# Swapping residues in an antibody against a bacterial tetratricopeptide repeat protein

The target is a bacterial tetratricopeptide repeat protein: MKEGDSAFEKDFFNSALKHYEYAEDLIPNPHTDWEIALHVYVALGDCYFNLENYESANYCYNRALLCPDGIGCGYVWLGLGESLYELNRLEEAKDALMRAYILEGEDIFEDEKYFDIIKEVI

The starting antibody Fv, numbered sequentially along each chain: VH: QVQLVQSGAEVKKPGASVKVSCKAFGYTFTKYLIHWVRQAPGQGLEWVGWIYANNGVTNYAQKFQGRVTMTRDTSISTAYMELSRLRSDDTAVYYCARLDLYHEKLDIWGQGTMVTVSS VL: DIQMTQSPSSVSASVGDRVTIACRASESINFLLNWYQQRPGKAPQLLIYAASNLQSGVPSRFSGSGSGTDFTLTINSLQPEDFATYYCQQSYLLPYTFGGGTKLEIK

Predicted starting complex, target first:
């Protein structure tokens, strides 16, 4: 039963990934000039993150920074920090996670392991 | 009239400490970071660190870790930077600047505080 | 730390000239680059943020461009009040780092 749940989750995120890749293709170039692109790149990042493709997740979150209002979006910085953490780039992860915390507070952190690495300086 | 007003010039001997103040006017002090940047005479700009006025969380450049302490008093909308064990190469103008979090920019700067360290 | 290399270190130009100042980052900073003007004896003032956005109150003769590692500040139709030192600054990764400055002298 538990092993079946993991396989189901991967199928879900692979399907979601295809959906958001299609959505990305519909955005006029340059993709990052458009407000809707922020949502699309965050969604793509989340899909890759849940598929444990942390390099692609990090790339998508960096694309989200280019979008209108991306810099001020704490969830973008959270995604950057979480992907950097999983890539073992811990000093960069701390910086991004701190920016997410300043923008949105503690409640943005659903998995405590990411909050724990900045907790010592809070 | 948004502004940051800093304390006056200081002359110190090597080994002493200095505490520079930065008072905020015209905006909600607790919603912003205050960054500290210094400039030695005839030199460029060097980042020292920041403090979040809301909760006092700080981040210091490695070069200053162990010698700098940043604090704030929210009741008077004032940030402070204290630098200890002063050396002659700490002689600089020290600026406070407000960070606009949503654009990652230092949009309001204090007038600067000259700190001179000489024997 | 991300090293910011600014060029030229100084430039002399005449009123009305077009001046271009370059800033290069040692690694990608996305587009998180700011430009400041510092007049003698004064605090820096923000000109451009996020590579290309003009700060409120800054004359339209100033413009910025670039992304990744290579950035440019352009001053069109140089005016006497533009005599100053110009600094780029990356805000992508702590510690924030500044370019070495470009001193603009008016002939």

Every structure and binding outcome here is a model's prediction, and none has been measured in the lab.

## VH W50->M + VH V57->Y + VL N30->D

The mutant carrying VH W50->M + VH V57->Y + VL N30->D falls far short of the starting design, our first reference, in predicted binding. In the reference, VH W50 and V57 rest against target M98, with V57 also reaching target I122, while VL N30 hydrogen-bonds to the backbone of target N62 and touches target L66. The mutant cannot be placed reliably, so we cannot tell which swap does the damage.

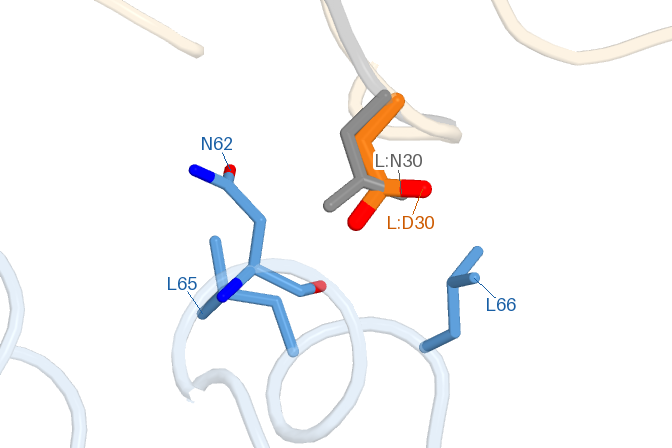
VL N30->D overlaid on the reference pose, with the old side chain gray, the new one orange, and target N62, L65 and L66 blue. Dashes in these pictures mark polar contacts in a single prediction; the text counts only contacts that most of the models share.

## VH L99->S + VH H103->R + VL F31->N

Predicted affinity after VH L99->S + VH H103->R + VL F31->N stands far below that of the reference. Beforehand, VH L99 has no lasting target contact, VH H103 just grazes target I71, and VL F31 covers the hydrophobic target residues L65, L66 and I71. With no trustworthy structure for the mutant, the cause stays open.

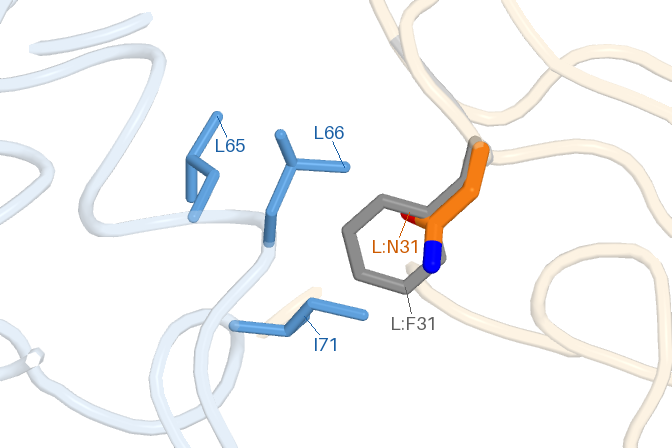
VL F31->N overlaid on the reference pose, beside target L65, L66 and I71.

## VH E104->W

For VH E104->W, the predicted effect on binding is strongly favorable, and this mutant becomes the reference. The glutamate touches target I71 and forms a salt bridge with target R99, whereas the tryptophan lies against R99. Nearby, VL Y96 gains hydrogen bonds to target D95 and R99, and VL Y92 to target E92. VL N30 loses its bond to target N62, and VL L32 its contact with target W77.

Aromatic rings stack well against arginine, and this one may also leave R99 free to bond with VL Y96.

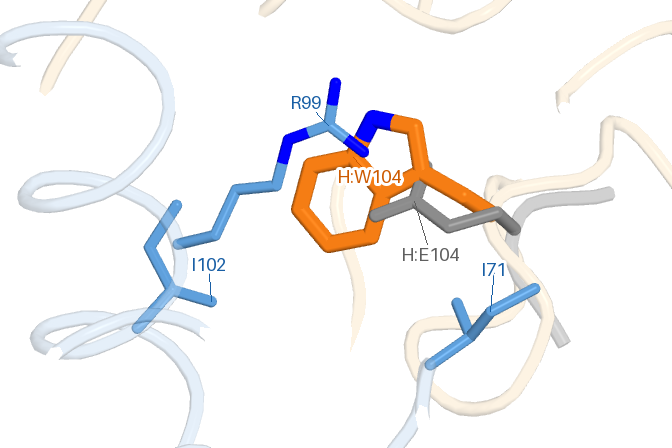
VH E104->W with target I71, R99 and I102.

## VH L33->V + VH Y52->I + VH V57->W

Swapping in VH L33->V + VH Y52->I + VH V57->W is expected to leave a weaker binder than the reference. VH positions 33 and 52 both keep touching target I102. VH W57 trades the valine's contact with target I122 for target M98, Y101, F115, I118 and K119. That wider footprint does not explain the drop, though the smaller side chains may enclose I102 less well.

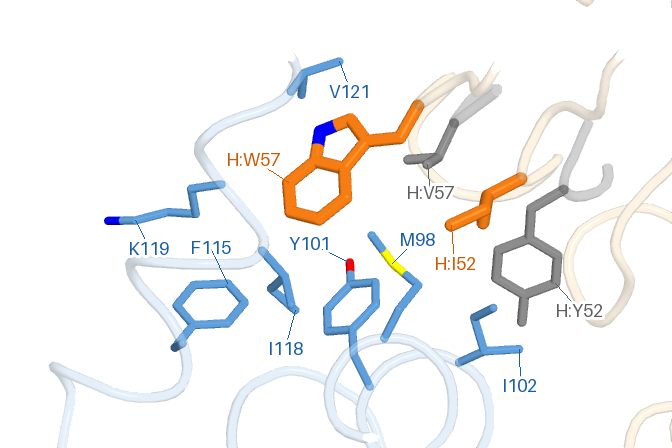
VH V57->W + VH Y52->I among target residues including M98, Y101, I102 and F115.

## VH W104->F + VL F31->N + VL L32->F

With VH W104->F + VL F31->N + VL L32->F, the prediction is a large loss of affinity. These swaps shrink the ring against target R99, remove the ring over target L65, L66 and I71, and add bulk where VL L32 meets target I71. No dependable bound arrangement emerges, so their effects cannot be separated here.

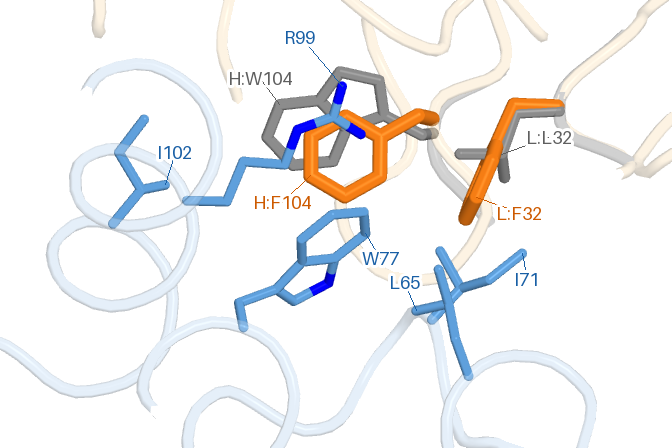
VH W104->F + VL L32->F overlaid on the reference pose, with target L65, I71, W77, R99 and I102.

## VL Y96->N

The VL Y96->N mutant underperforms the reference in modelled binding. Tyrosine hydrogen-bonds to both target D95 and R99, but asparagine only brushes R99. Although it is a capable hydrogen-bonding residue, it is probably too short to reach this charged pair.

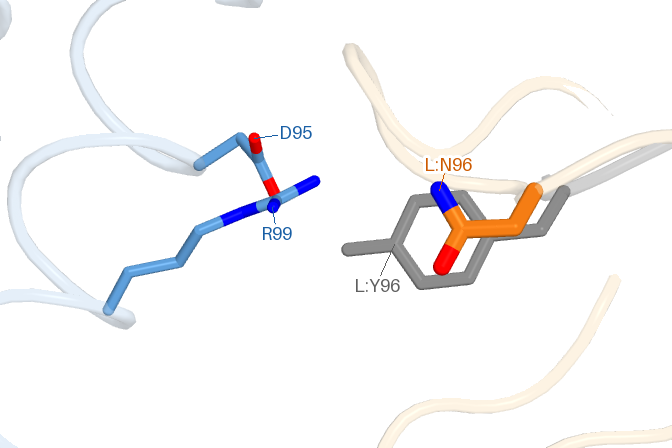
VL Y96->N with target D95 and R99.

## VH L33->M + VH W50->M + VH T58->D

Computed affinity after VH L33->M + VH W50->M + VH T58->D sits below that of the reference. VH position 33 still meets target I102, and VH position 58 has no stable contact either way. VH M50, however, gives up the tryptophan's hold on target M98 and I102, while VL L94 and Y96 lose their hydrogen bonds to target D95. The missing ring is a plausible cause, but that swap is not tested alone.

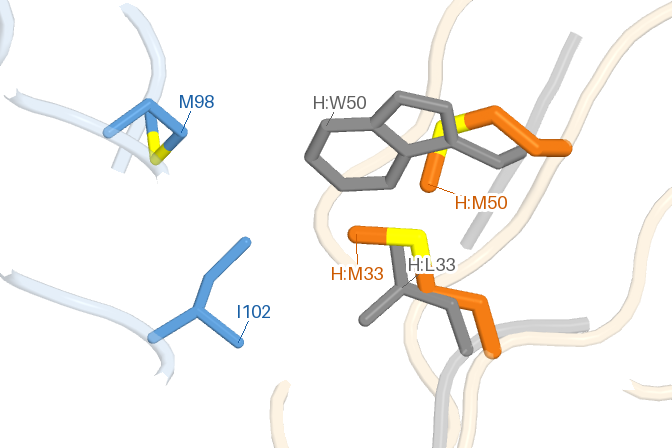
VH W50->M + VH L33->M with target M98 and I102.

## VH Y52->F + VL F31->N + VL L94->G

The computed verdict on VH Y52->F + VL F31->N + VL L94->G is favorable, so all three join VH W104 in the new reference. VH F52 stays against target I102, and VL G94 keeps the backbone hydrogen bond to target D95. VL N31 retains target L66 but lets go of L65 and I71. Its neighbor VL N30 picks up target L65 and bonds again to the backbone of target N62, while VL Y92 loses its bond to target E92.

VL F31->N, present in two poor mutants above, is evidently tolerable in this company.

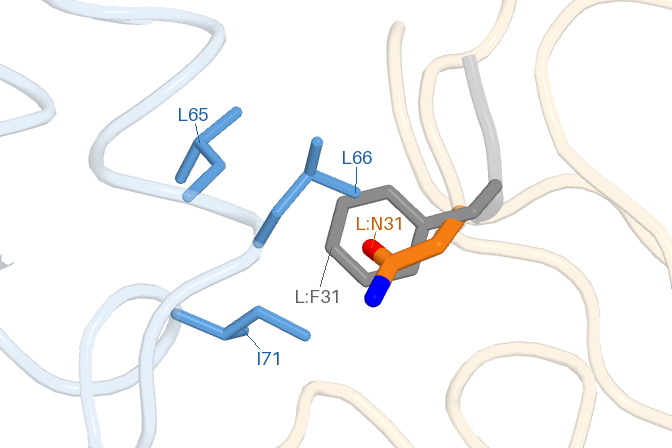
VL F31->N with target L65, L66 and I71.

## VL G94->L

Putting leucine back with VL G94->L is predicted to make a weaker binder, which suggests glycine contributes to the previous gain. Both residues bond to target D95 through their backbone. With leucine, VH W104 gains contacts, but VL Y92 loses target N62 and L65, and VL Y96 loses its bond to target D95. Glycine may give this loop the room or flexibility to seat its tyrosines.

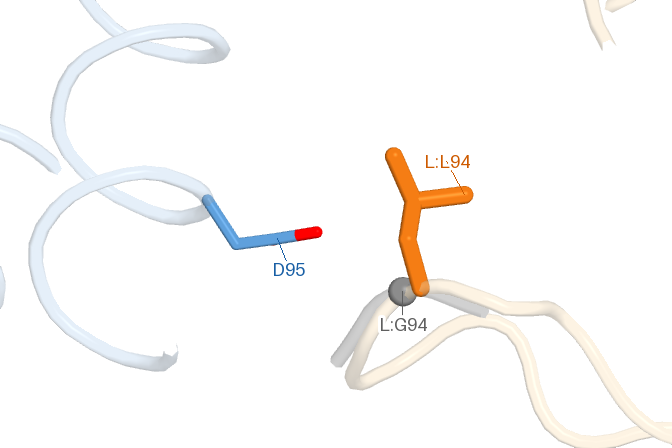
VL G94->L with target D95.

## VH W104->Q

For VH W104->Q, the predicted outcome is a loss of affinity. In place of a ring lying against target R99, glutamine hydrogen-bonds to R99 and to the backbone of target I71, and touches target W77. Elsewhere, VH N55 loses its bond to target Y101. Glutamate and glutamine both make polar contacts here and both trail tryptophan, suggesting that a broad, flat surface matters more.

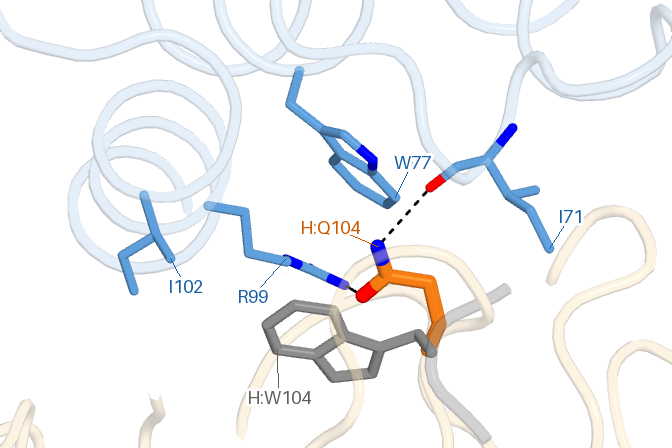
VH W104->Q with target I71, W77, R99 and I102.

## VH F52->Y

The VH F52->Y mutant parallels the reference in predicted binding, and the reference keeps phenylalanine. Either ring leans on target I102, so the hydroxyl seems unimportant. The earlier three-swap gain therefore probably comes from the VL side.

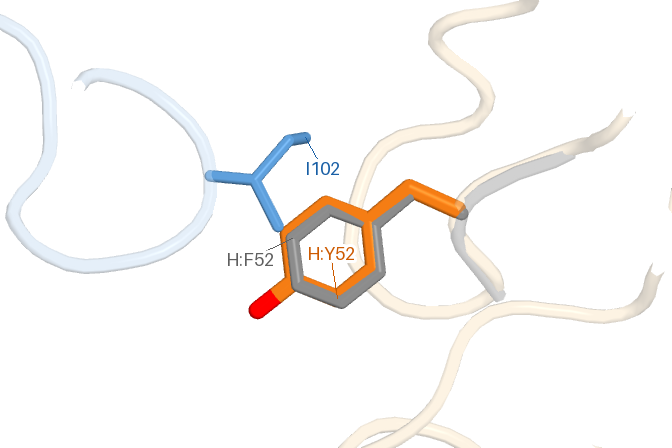
VH F52->Y with target I102.

## VL L32->F

Modelled affinity after VL L32->F lands far below that of the reference. Leucine fits against target I71 and W77, while phenylalanine keeps I71 but exchanges W77 for target L65. VL N30 and Y92 both lose touch with L65, and VH Y102 loses its backbone bond to target G72. The larger ring appears to crowd its neighbors, which may also help explain the earlier triple mutant containing it.

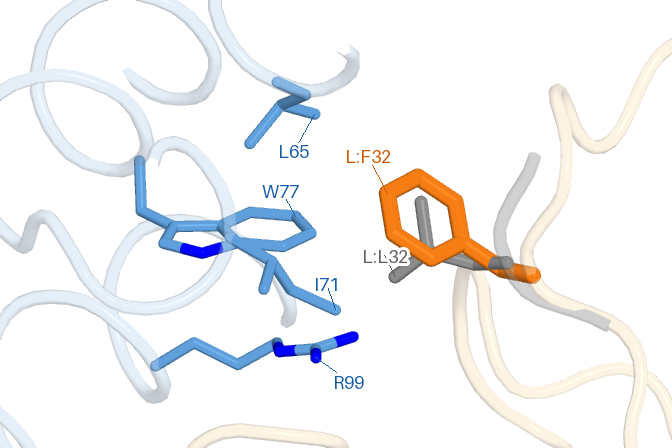
VL L32->F with target L65, I71, W77 and R99.

## VH Y102->L

On VH Y102->L, the predicted call for binding is neutral, and the tyrosine stays. Leucine drops the ring's contacts with target G72 and L103 but preserves the backbone-to-backbone hydrogen bond with G72. The main chain may be what counts at this position.

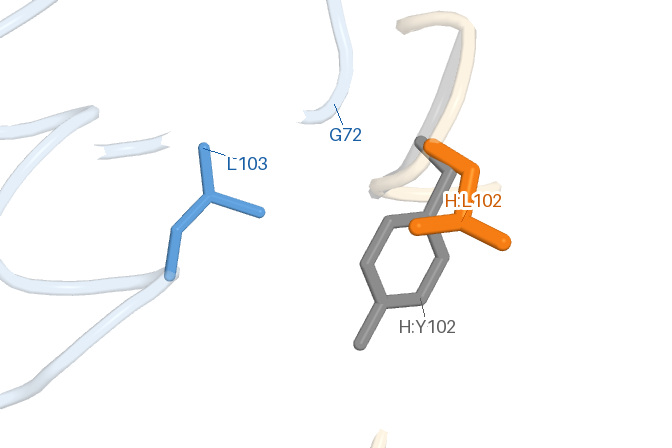
VH Y102->L with target G72 and L103.

## VH F52->Y + VH L101->K + VL L93->F

Introducing VH F52->Y + VH L101->K + VL L93->F is expected to give a stronger binder, and this mutant becomes the reference. VH Y52 remains on target I102. VH K101 keeps the leucine's contact with I102, adds a hydrogen bond to its backbone and reaches target L103. VL F93 extends the leucine's coverage of target E92 and D95 to target E91. VH W104 also gains target I71 and W77, while VL Y92 leaves target L65.

Since VH F52->Y is neutral alone, the benefit probably comes from one or both of the other swaps.

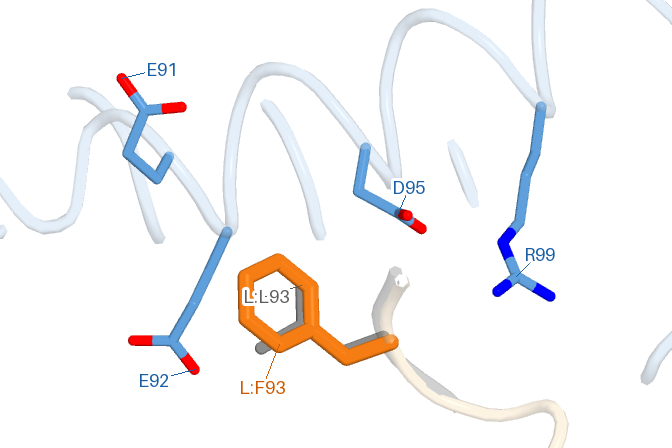
VL L93->F with target E91, E92, D95 and R99.

## VH K101->R

For VH K101->R, the prediction is essentially no change in affinity, so lysine stays. Arginine still lies along target I102 and L103 but lacks the hydrogen bond to the I102 backbone. That bond therefore looks dispensable.

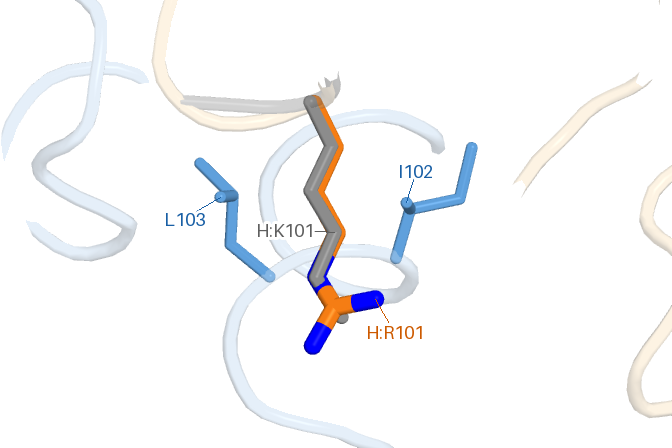
VH K101->R with target I102 and L103.

## The final design

The best design overall is the start with VH L101->K + VH E104->W + VL F31->N + VL L93->F + VL L94->G. Its interface is modelled with confidence, and its predicted binding is far better than the start's.

Its sequence: VH: QVQLVQSGAEVKKPGASVKVSCKAFGYTFTKYLIHWVRQAPGQGLEWVGWIYANNGVTNYAQKFQGRVTMTRDTSISTAYMELSRLRSDDTAVYYCARLDKYHWKLDIWGQGTMVTVSS VL: DIQMTQSPSSVSASVGDRVTIACRASESINNLLNWYQQRPGKAPQLLIYAASNLQSGVPSRFSGSGSGTDFTLTINSLQPEDFATYYCQQSYFGPYTFGGGTKLEIK

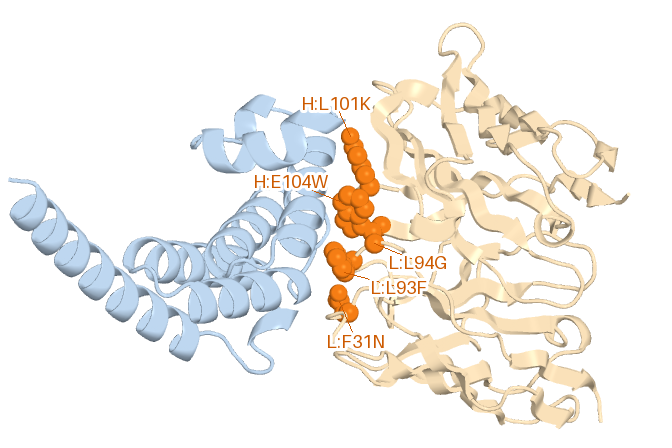
The whole final complex, with the target pale blue, the binder pale orange and the side chains that differ from the start as orange spheres.

## What this target wants from a binder

Around target D95 and R99, the predictions favor tryptophan at VH 104 and a tyrosine at VL 96 that can reach both charges. VL S91, Y92 and G94 add backbone hydrogen bonds to the same pair, with glycine preferred to leucine at VL 94. Against target I71 and W77, they favor a modest aliphatic side chain, leucine, at VL 32.

The hydrophobic patch of target M98, I102 and L103 is covered by VH L33, VH W50, either tyrosine or phenylalanine at VH 52, and a long lysine or arginine at VH 101. VH K101 and VL F93 are supported only as part of a group, as is VL N31. VH 102 accepts tyrosine or leucine.

The predictions argue against glutamate or glutamine at VH 104, a short asparagine at VL 96 and, most sharply, a bulky ring at VL 32. Methionine at VH 50 is also suspect, though it only appears alongside other swaps. Extra polar contacts do not by themselves improve predicted binding here, and the fit of each side chain seems to matter more.